Mutations at the interface of a minibinder and a ribosomal subunit interface protein

The target is a ribosomal subunit interface protein, or possibly one domain of it, from unclassified Betaproteobacteria. Its binding site consists mainly of strands and loops, where basic side chains lie among prolines and a valine.

Target sequence: MDLPLQITWRGIARSEGLEAAIREKAAKLQQLYERIVRCKVVVELAGRHKNQGNPYVVRVELKLPGSDITASGEHSEDVRVALRDAFEAARRRLQDFARGQRDAA

The starting design is a helical minibinder of 85 residues: SPERRELRRELLRDIRAARRLIVSLLASATPETIDAIDDIAADLKEAIAAKYKDISNAEFKLVLRAFNVDFDEIKRVREYFEDNQ

Here is the predicted structure of the unmutated complex.
């Protein structure tokens, strides 16, 4: 995979399993749009004082030639659900961007 | 064509300048700055990709791959910091 991937962990320790899942999802985005410059993922466990609710949020940032896409899902009590939702949102925005590039060309 | 050769020359010059900056930043990297260096490298690559987006696909792939060594080194340095803190 020729796509640089940065993962930032906020309030949660690095996980090899989550890293592998993130890398797999990023690779699928690169298959969709080969001109992605860099993928950055922020995995955050919210540090608020609440002892319940949905503490995990994942943000995906795609740097593209002349543009940036940022997508996240809703907070979730399951980090893998937050990851899935963020990448699904990123994929949809990336598809819209790629379609606009072809139409403008 | 002369115009294409000059465009390629400018592209390579911009890449070399950006890569020199990344190397300089990595020489002073710390656990606190390594992610910012990654962001700067991505911004430099993106700016070059945007400036030259209308070039041939072969030349555009040159831009996409030109920084792979640098991103590999950033990753290596980050992993070193994580393993040795």
């Amino acid at each position: 995979m020729d796509l640089p991937l940065q993962i930032t962990w906020r309030g949660i320790a690095r996980s090899e399993g989550l890293e592998a899942a993130i890398r797999e999802k990023a690779a699928k985005l690169q298959q969709l749009y080969e001109r992605i410059v860099r993928c950055k993922v922020v995995v955050e466990l919210a540090g608020r004082h609440k002892n319940q609710g949905n503490p995990y949020v994942v943000r995906v940032e795609l740097k593209l030639p002349g543009s940036d896409i940022t997508a996240s899902g809703e907070h979730s009590e399951d980090v893998r659900v937050a990851l899935r939702d963020a990448f699904e949102a990123a994929r949809r925005r990336l598809q819209d961007f790629a379609r606009g590039q072809r139409d403008a060309a | 064509s002369p115009e294409r050769r000059e465009l390629r020359r400018e592209l390579l010059r911009d890449i070399r300048a950006a890569r020199r900056l990344i190397v300089s930043l990595l020489a002073s990297a710390t656990p606190e700055t390594i992610d910012a260096i990654d962001d700067i490298a991505a911004d430099l690559k993106e700016a070059i990709a945007a400036k030259y987006k209308d070039i041939s696909n072969a030349e555009f792939k040159l831009v996409l791959r030109a920084f792979n060594v640098d991103f590999d080194e950033i990753k290596r340095v980050r992993e070193y910091f994580e393993d040795n803190q």

All structures and outcomes described here are computed, and none has been confirmed by experiment. Each round mutates the best design so far, called the template. Residues belong to the binder unless identified as the target's.

In the first round, Asp38→Glu seems to diminish predicted affinity sharply. Asp38, in helix 2, rests against target Gln6 and forms a salt bridge with target Arg38, whereas the variant cannot be placed reliably. Since the charge is conserved, the extra methylene group probably spoils the fit.

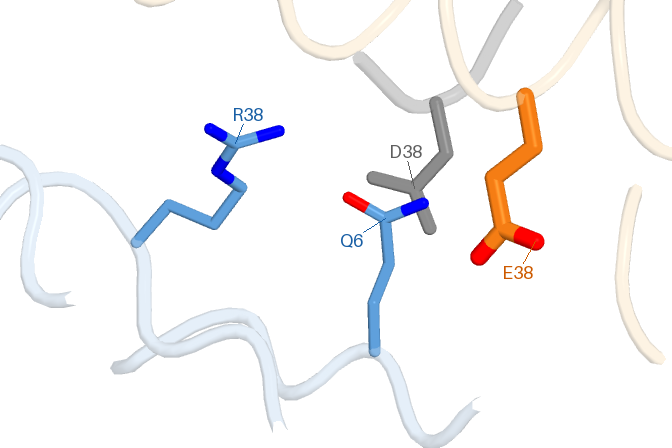
Asp38→Glu beside target Gln6 and Arg38, with the old side chain gray, the new one orange and target residues blue. Dashes in these pictures mark polar contacts in a single prediction; the text counts only contacts that most of the models share.

According to the structural model, Ala50→Gln increases binding to the target. Alanine touches only target Pro65, while glutamine reaches from helix 2 to target Gly66 as well. Nearby, Glu46 gains a salt bridge with target Lys63 and a hydrogen bond to the backbone of target Ser67. These gains apparently outweigh its approach to the like-charged target Asp68 and lost contacts with target Val37. The variant becomes the template.

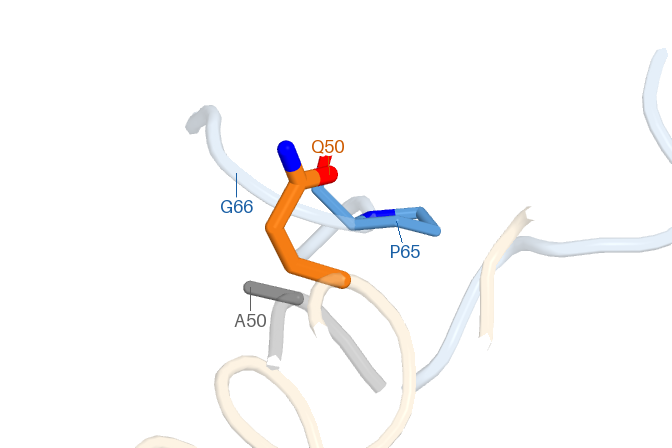
Ala50→Gln with target Pro65 and Gly66.

Carrying Asp39→Lys/Glu46→Asn/Leu64→Phe, the binder is expected to attach far less firmly. In the template, Asp39 pairs with target Arg38 and Lys40, Glu46 pairs with target Lys63, and Leu64 in helix 3 grazes the surface. No dependable binding mode remains. Reversing one charge and removing another opposite a basic patch may be responsible, as may the bulkier phenylalanine.

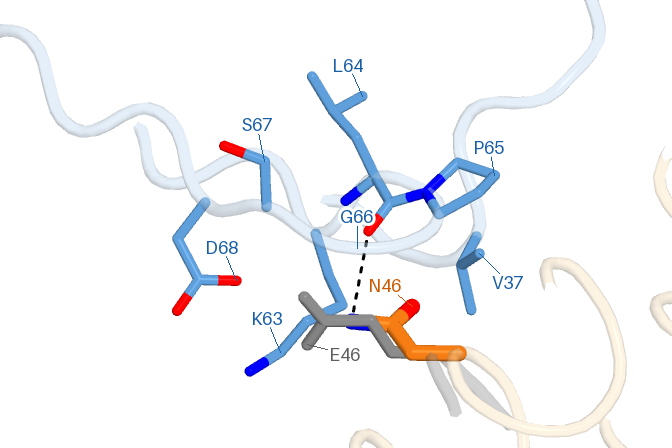
Glu46→Asn with target Val37 and the stretch from Lys63 to Asp68.

Phe60→Ala/Phe71→Tyr/Arg78→Tyr appears to reduce computed affinity greatly. The original helix 3 residues lie against target Arg35, target Pro4 and Arg38, and target Gln6, respectively. The variant removes a ring, adds a hydroxyl and drops a charge, but its placement is too uncertain to show which matters.

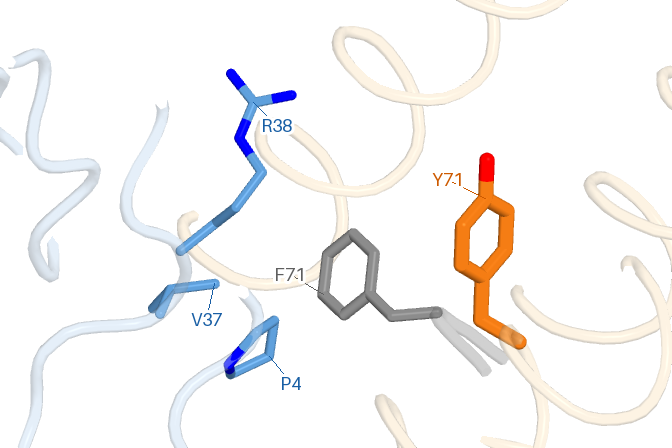
Phe71→Tyr, laid onto the template's pose, near target Pro4, Val37 and Arg38.

In the model, Ala42→Pro/Ala49→Phe/Asn68→Gln decreases binding severely. Beforehand, Ala42 sits against target Arg38 and Lys63, Ala49 meets target Pro65, and Asn68 hydrogen-bonds to the backbone of target Asp2. Afterwards, no convincing complex emerges. Proline plausibly distorts helix 2, although either enlarged side chain could also interfere.

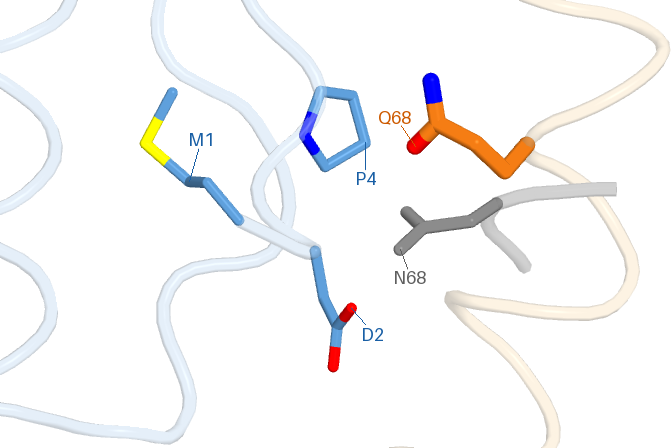
Asn68→Gln with target Met1, Asp2 and Pro4.

With Glu46→Ser/Tyr52→Lys/Phe71→Ile, the binder is predicted to hold less firmly. It shifts to a different pose in which none of the new residues keeps a consistent contact. Losing the Glu46 salt bridge and the Phe71 packing probably matters more than replacing Tyr52, a loop residue that only brushes target Arg35.

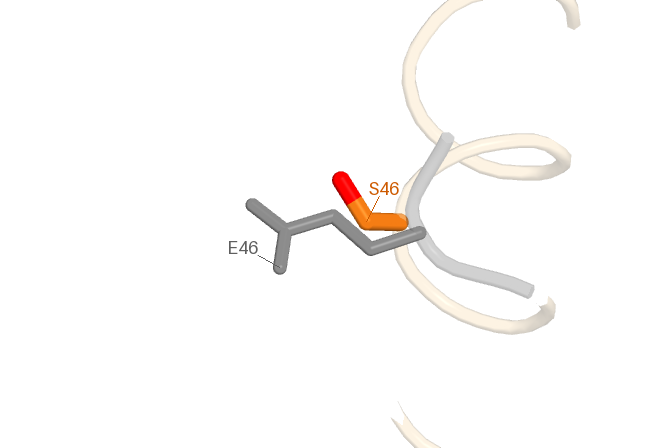
Glu46→Ser, with the template laid onto the new pose and no target residue close enough to draw.

Ala42→Gln/Glu46→Asn seems to lower modelled affinity steeply. The mutations enlarge one residue facing target Lys63 and neutralize another, leaving the binder without a well-defined position. Asn46 has now appeared in two poor variants, which casts suspicion on it without isolating its effect.

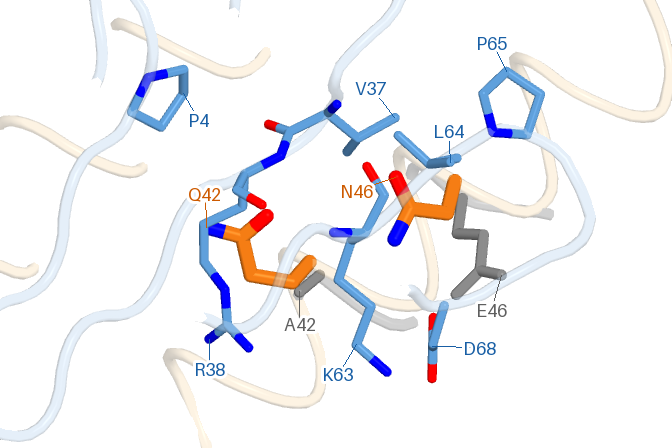
Ala42→Gln/Glu46→Asn, laid onto the template's pose, near target Val37, Arg38, Lys63 and Pro65.

According to the prediction, Ala42→Gln/Asn57→Ala greatly decreases binding. Alanine cannot make the hydrogen bond that Asn57, in helix 3, forms with target Arg35, and glutamine needs more room than Ala42 beside target Arg38 and Lys63. With no trustworthy structure for the complex, the cause remains open.

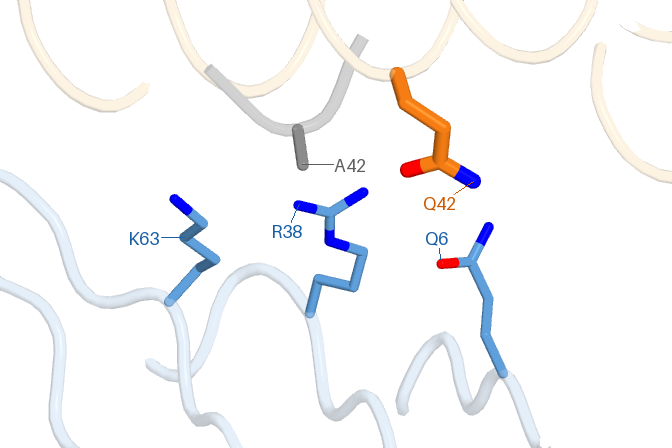
Ala42→Gln with target Gln6, Arg38 and Lys63.

Carrying Ala42→Gln/Lys45→Leu, the binder is expected to attach more firmly. Gln42 keeps alanine's packing and adds hydrogen bonds to target Arg38 and Lys40. One helical turn away, Leu45 settles against target Val37, which lysine scarcely reaches. Asn57 and Phe60 gain contact with target Glu34, while Asp39 and Asp43 lose their salt bridges. Since Gln42 fares badly with other partners, any benefit from it may depend on this hydrophobic neighbour. Both mutations enter the template.

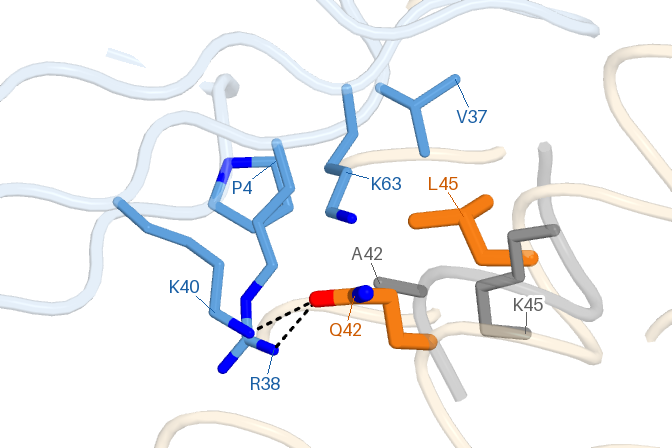
Ala42→Gln/Lys45→Leu with target Val37, Arg38, Lys40 and Lys63.

Asn57→Leu/Lys61→Arg seems to leave predicted affinity essentially intact. Leu57 still leans on target Glu34 but gives up hydrogen bonds to it and to target Arg35, and Arg61 does not retain lysine's salt bridge with target Glu34. These polar contacts of helix 3 appear dispensable. The template is unchanged.

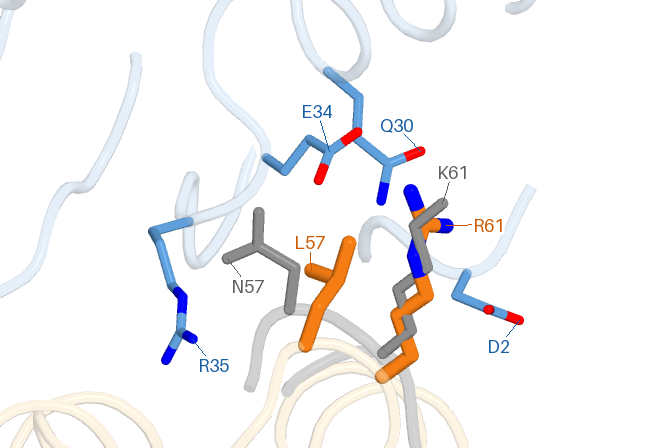
Asn57→Leu/Lys61→Arg with target Asp2, Gln30, Glu34 and Arg35.

The model indicates that Phe71→Leu decreases binding drastically. Leucine keeps the contact with target Pro4 but no longer reaches target Arg38, which also loses its salt bridge to Asp38 and its hydrogen bond to Gln42. This single mutation suggests that the flat aromatic ring helps position the arginine for its other partners.

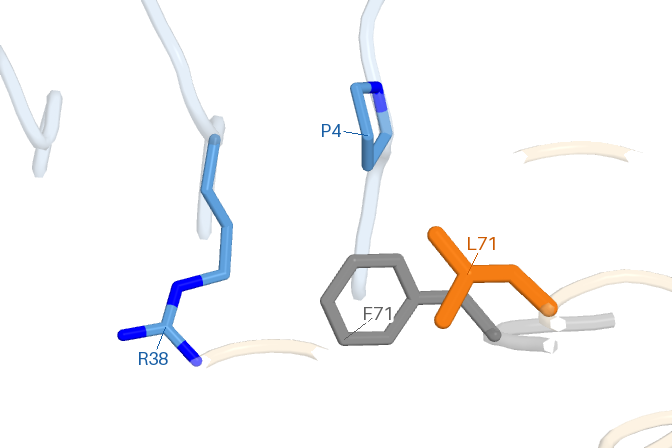
Phe71→Leu with target Pro4 and Arg38.

Bearing Phe71→Asn, the binder is predicted to attach much less firmly. Asparagine hydrogen-bonds to target Arg38, but neither it nor Asn68 now lies against target Pro4. A small polar group is apparently a poor substitute for the ring's broad surface.

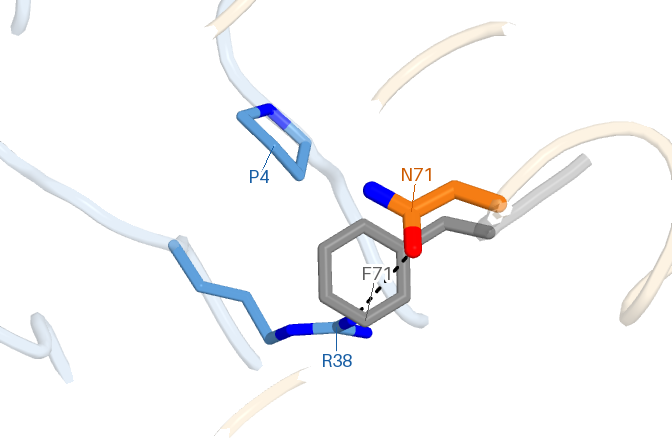
Phe71→Asn with target Pro4 and Arg38.

Glu46→Gln/Phe71→Leu appears to diminish computed affinity greatly. Gln46 turns a like-charge approach to target Asp68 into a hydrogen bond and also bonds to the backbone of target Leu64, while Leu71 here reaches both target Pro4 and Arg38. These local contacts do not explain the decline. The missing ring may contribute, as may lost helix 3 contacts with target Glu34 and Asp2.

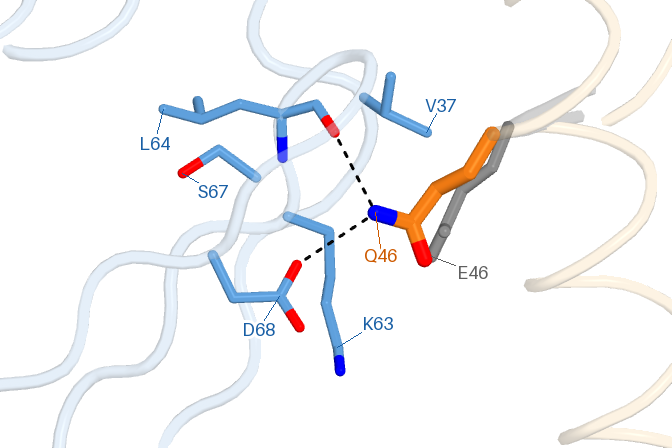
Glu46→Gln with target Val37, Lys63, Leu64 and Asp68.

According to the structural model, Leu45→Phe strongly decreases binding. Either side chain rests on target Val37, but Phe60 loses its contact with target Ile36. The larger ring may wedge the surfaces apart, although so small a change in contacts hardly accounts for the size of the effect.

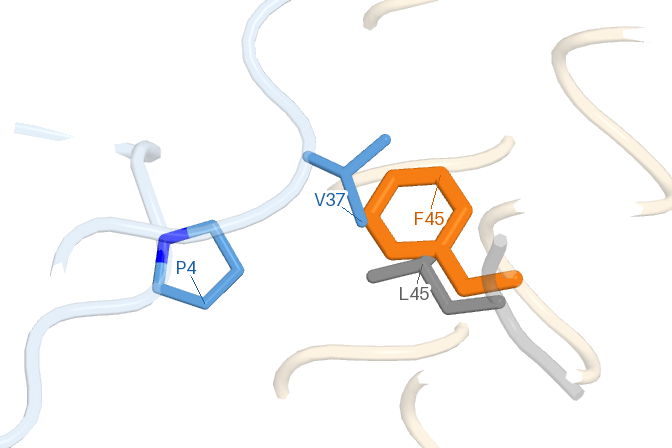
Leu45→Phe with target Pro4 and Val37.

Carrying Gln42→Glu/Ala49→Ile/Phe71→Asp, the binder is expected to hold far less firmly. Glu42 forms salt bridges with target Lys40 and Lys63, Asp71 pairs with target Arg38, and Ile49 stays on target Pro65. However, the Phe71 packing disappears, along with contacts at target Glu34 and Arg35. Complementary charge seems unable to make up for lost packing.

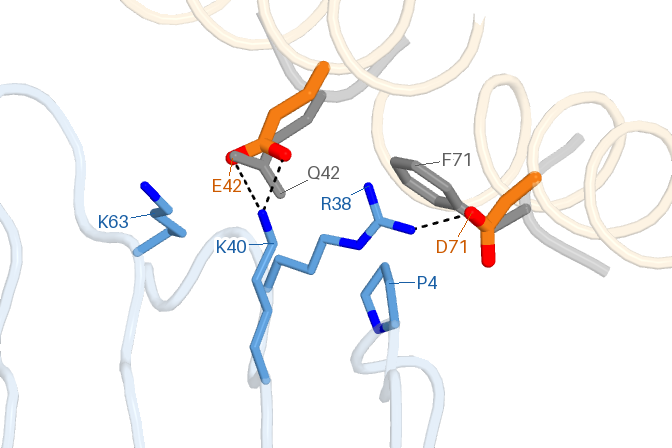
Gln42→Glu/Phe71→Asp with target Pro4, Arg38, Lys40 and Lys63.

Asp38→Gly/Gln50→Leu/Phe60→Tyr seems to cut modelled affinity sharply. Leu50 exchanges a hydrogen bond to target Gly66 for packing against target Pro65, and Tyr60 bonds to the backbone of target Ile36 but covers less nonpolar surface. Glycine abolishes the salt bridge with target Arg38 and may loosen helix 2, making it a plausible but unproven cause.

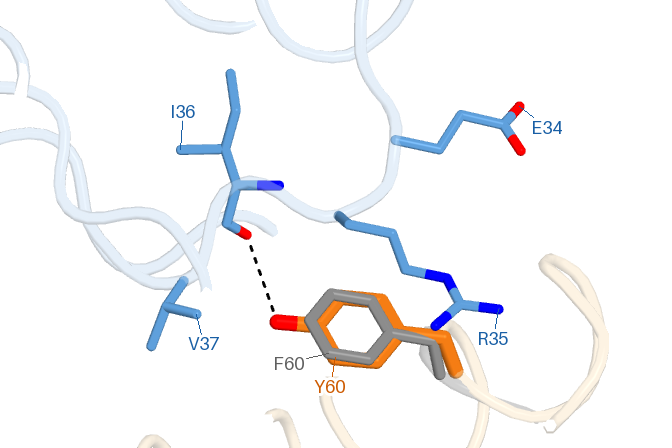
Phe60→Tyr with target Glu34, Arg35, Ile36 and Val37.

In the model, Glu46→Asp/Gln50→Val/Asn57→Ala increases binding to the target. Whereas the template's Glu46 sits near the like charge of target Asp68, the shorter Asp46 pairs with target Lys63, touches target Pro65 and hydrogen-bonds to the backbone of target Gly66. Val50 gives up glutamine's bond to that backbone and sets a nonpolar surface against the proline. Ala57 loses asparagine's hydrogen bonds but still meets target Glu34, and target Arg35 finds new backbone partners in Ala49 and Tyr52. A closer fit to the target loop is a likely reason, though no single mutation can be credited. All three are carried forward.

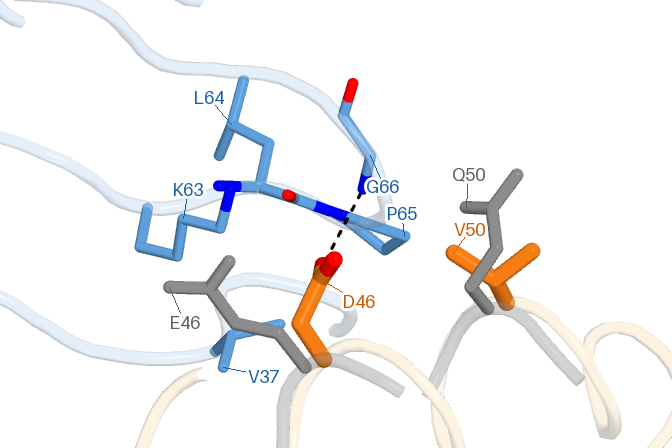
Glu46→Asp/Gln50→Val with target Lys63, Pro65 and Gly66.

With Lys61→Val, the binder is predicted to attach about as firmly as before. Both side chains rest against target Asp2, suggesting that a positive charge adds little at this helix 3 position. The template keeps lysine.

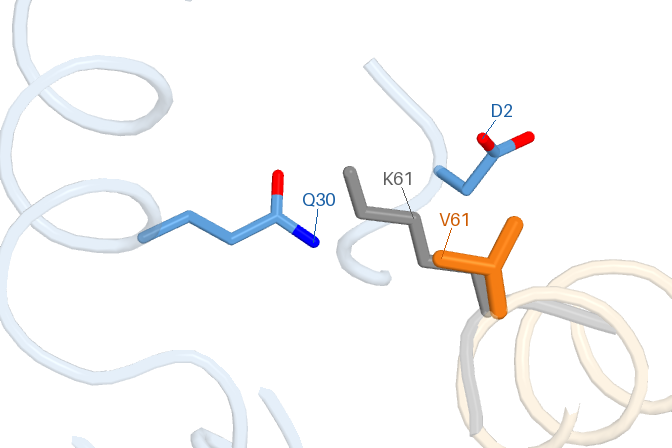
Lys61→Val with target Asp2 and Gln30.

The best design overall carries Ala42→Gln/Lys45→Leu/Glu46→Asp/Ala50→Val/Asn57→Ala. Its interface is modelled with confidence, and its predicted binding is far better than that of the starting design.

Final sequence: SPERRELRRELLRDIRAARRLIVSLLASATPETIDAIDDIAQDLLDAIAVKYKDISAAEFKLVLRAFNVDFDEIKRVREYFEDNQ

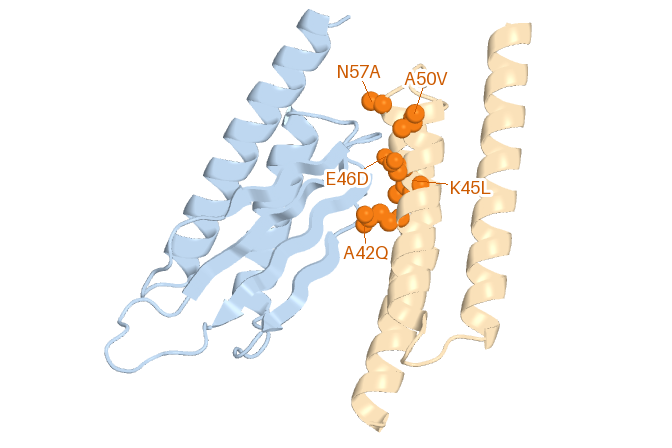
The final complex, with the target pale blue, the binder pale orange and the side chains that differ from the start as orange spheres.

The predictions favor a binder that surrounds target Arg38 with a short acid at position 38, glutamine at 42 and phenylalanine at 71, whose ring also covers target Pro4. Along helix 2, they favor leucine at 45 against target Val37, aspartate at 46 beside target Lys63, and small nonpolar residues at 49 and 50 against target Pro65. Single mutations support Asp38, Leu45 and Phe71, whereas the other preferences rest on combinations. Phe60, Leu64, Arg65 and Asn68 complete the interface along helix 3, where positions 57 and 61 seem tolerant of change.

The predictions argue most directly against lengthening Asp38, enlarging Leu45 to phenylalanine, or replacing Phe71 with an aliphatic or polar residue. Less directly, they discourage proline or glycine in helix 2, positive charge opposite the target's basic strands, and trading close packing for additional salt bridges.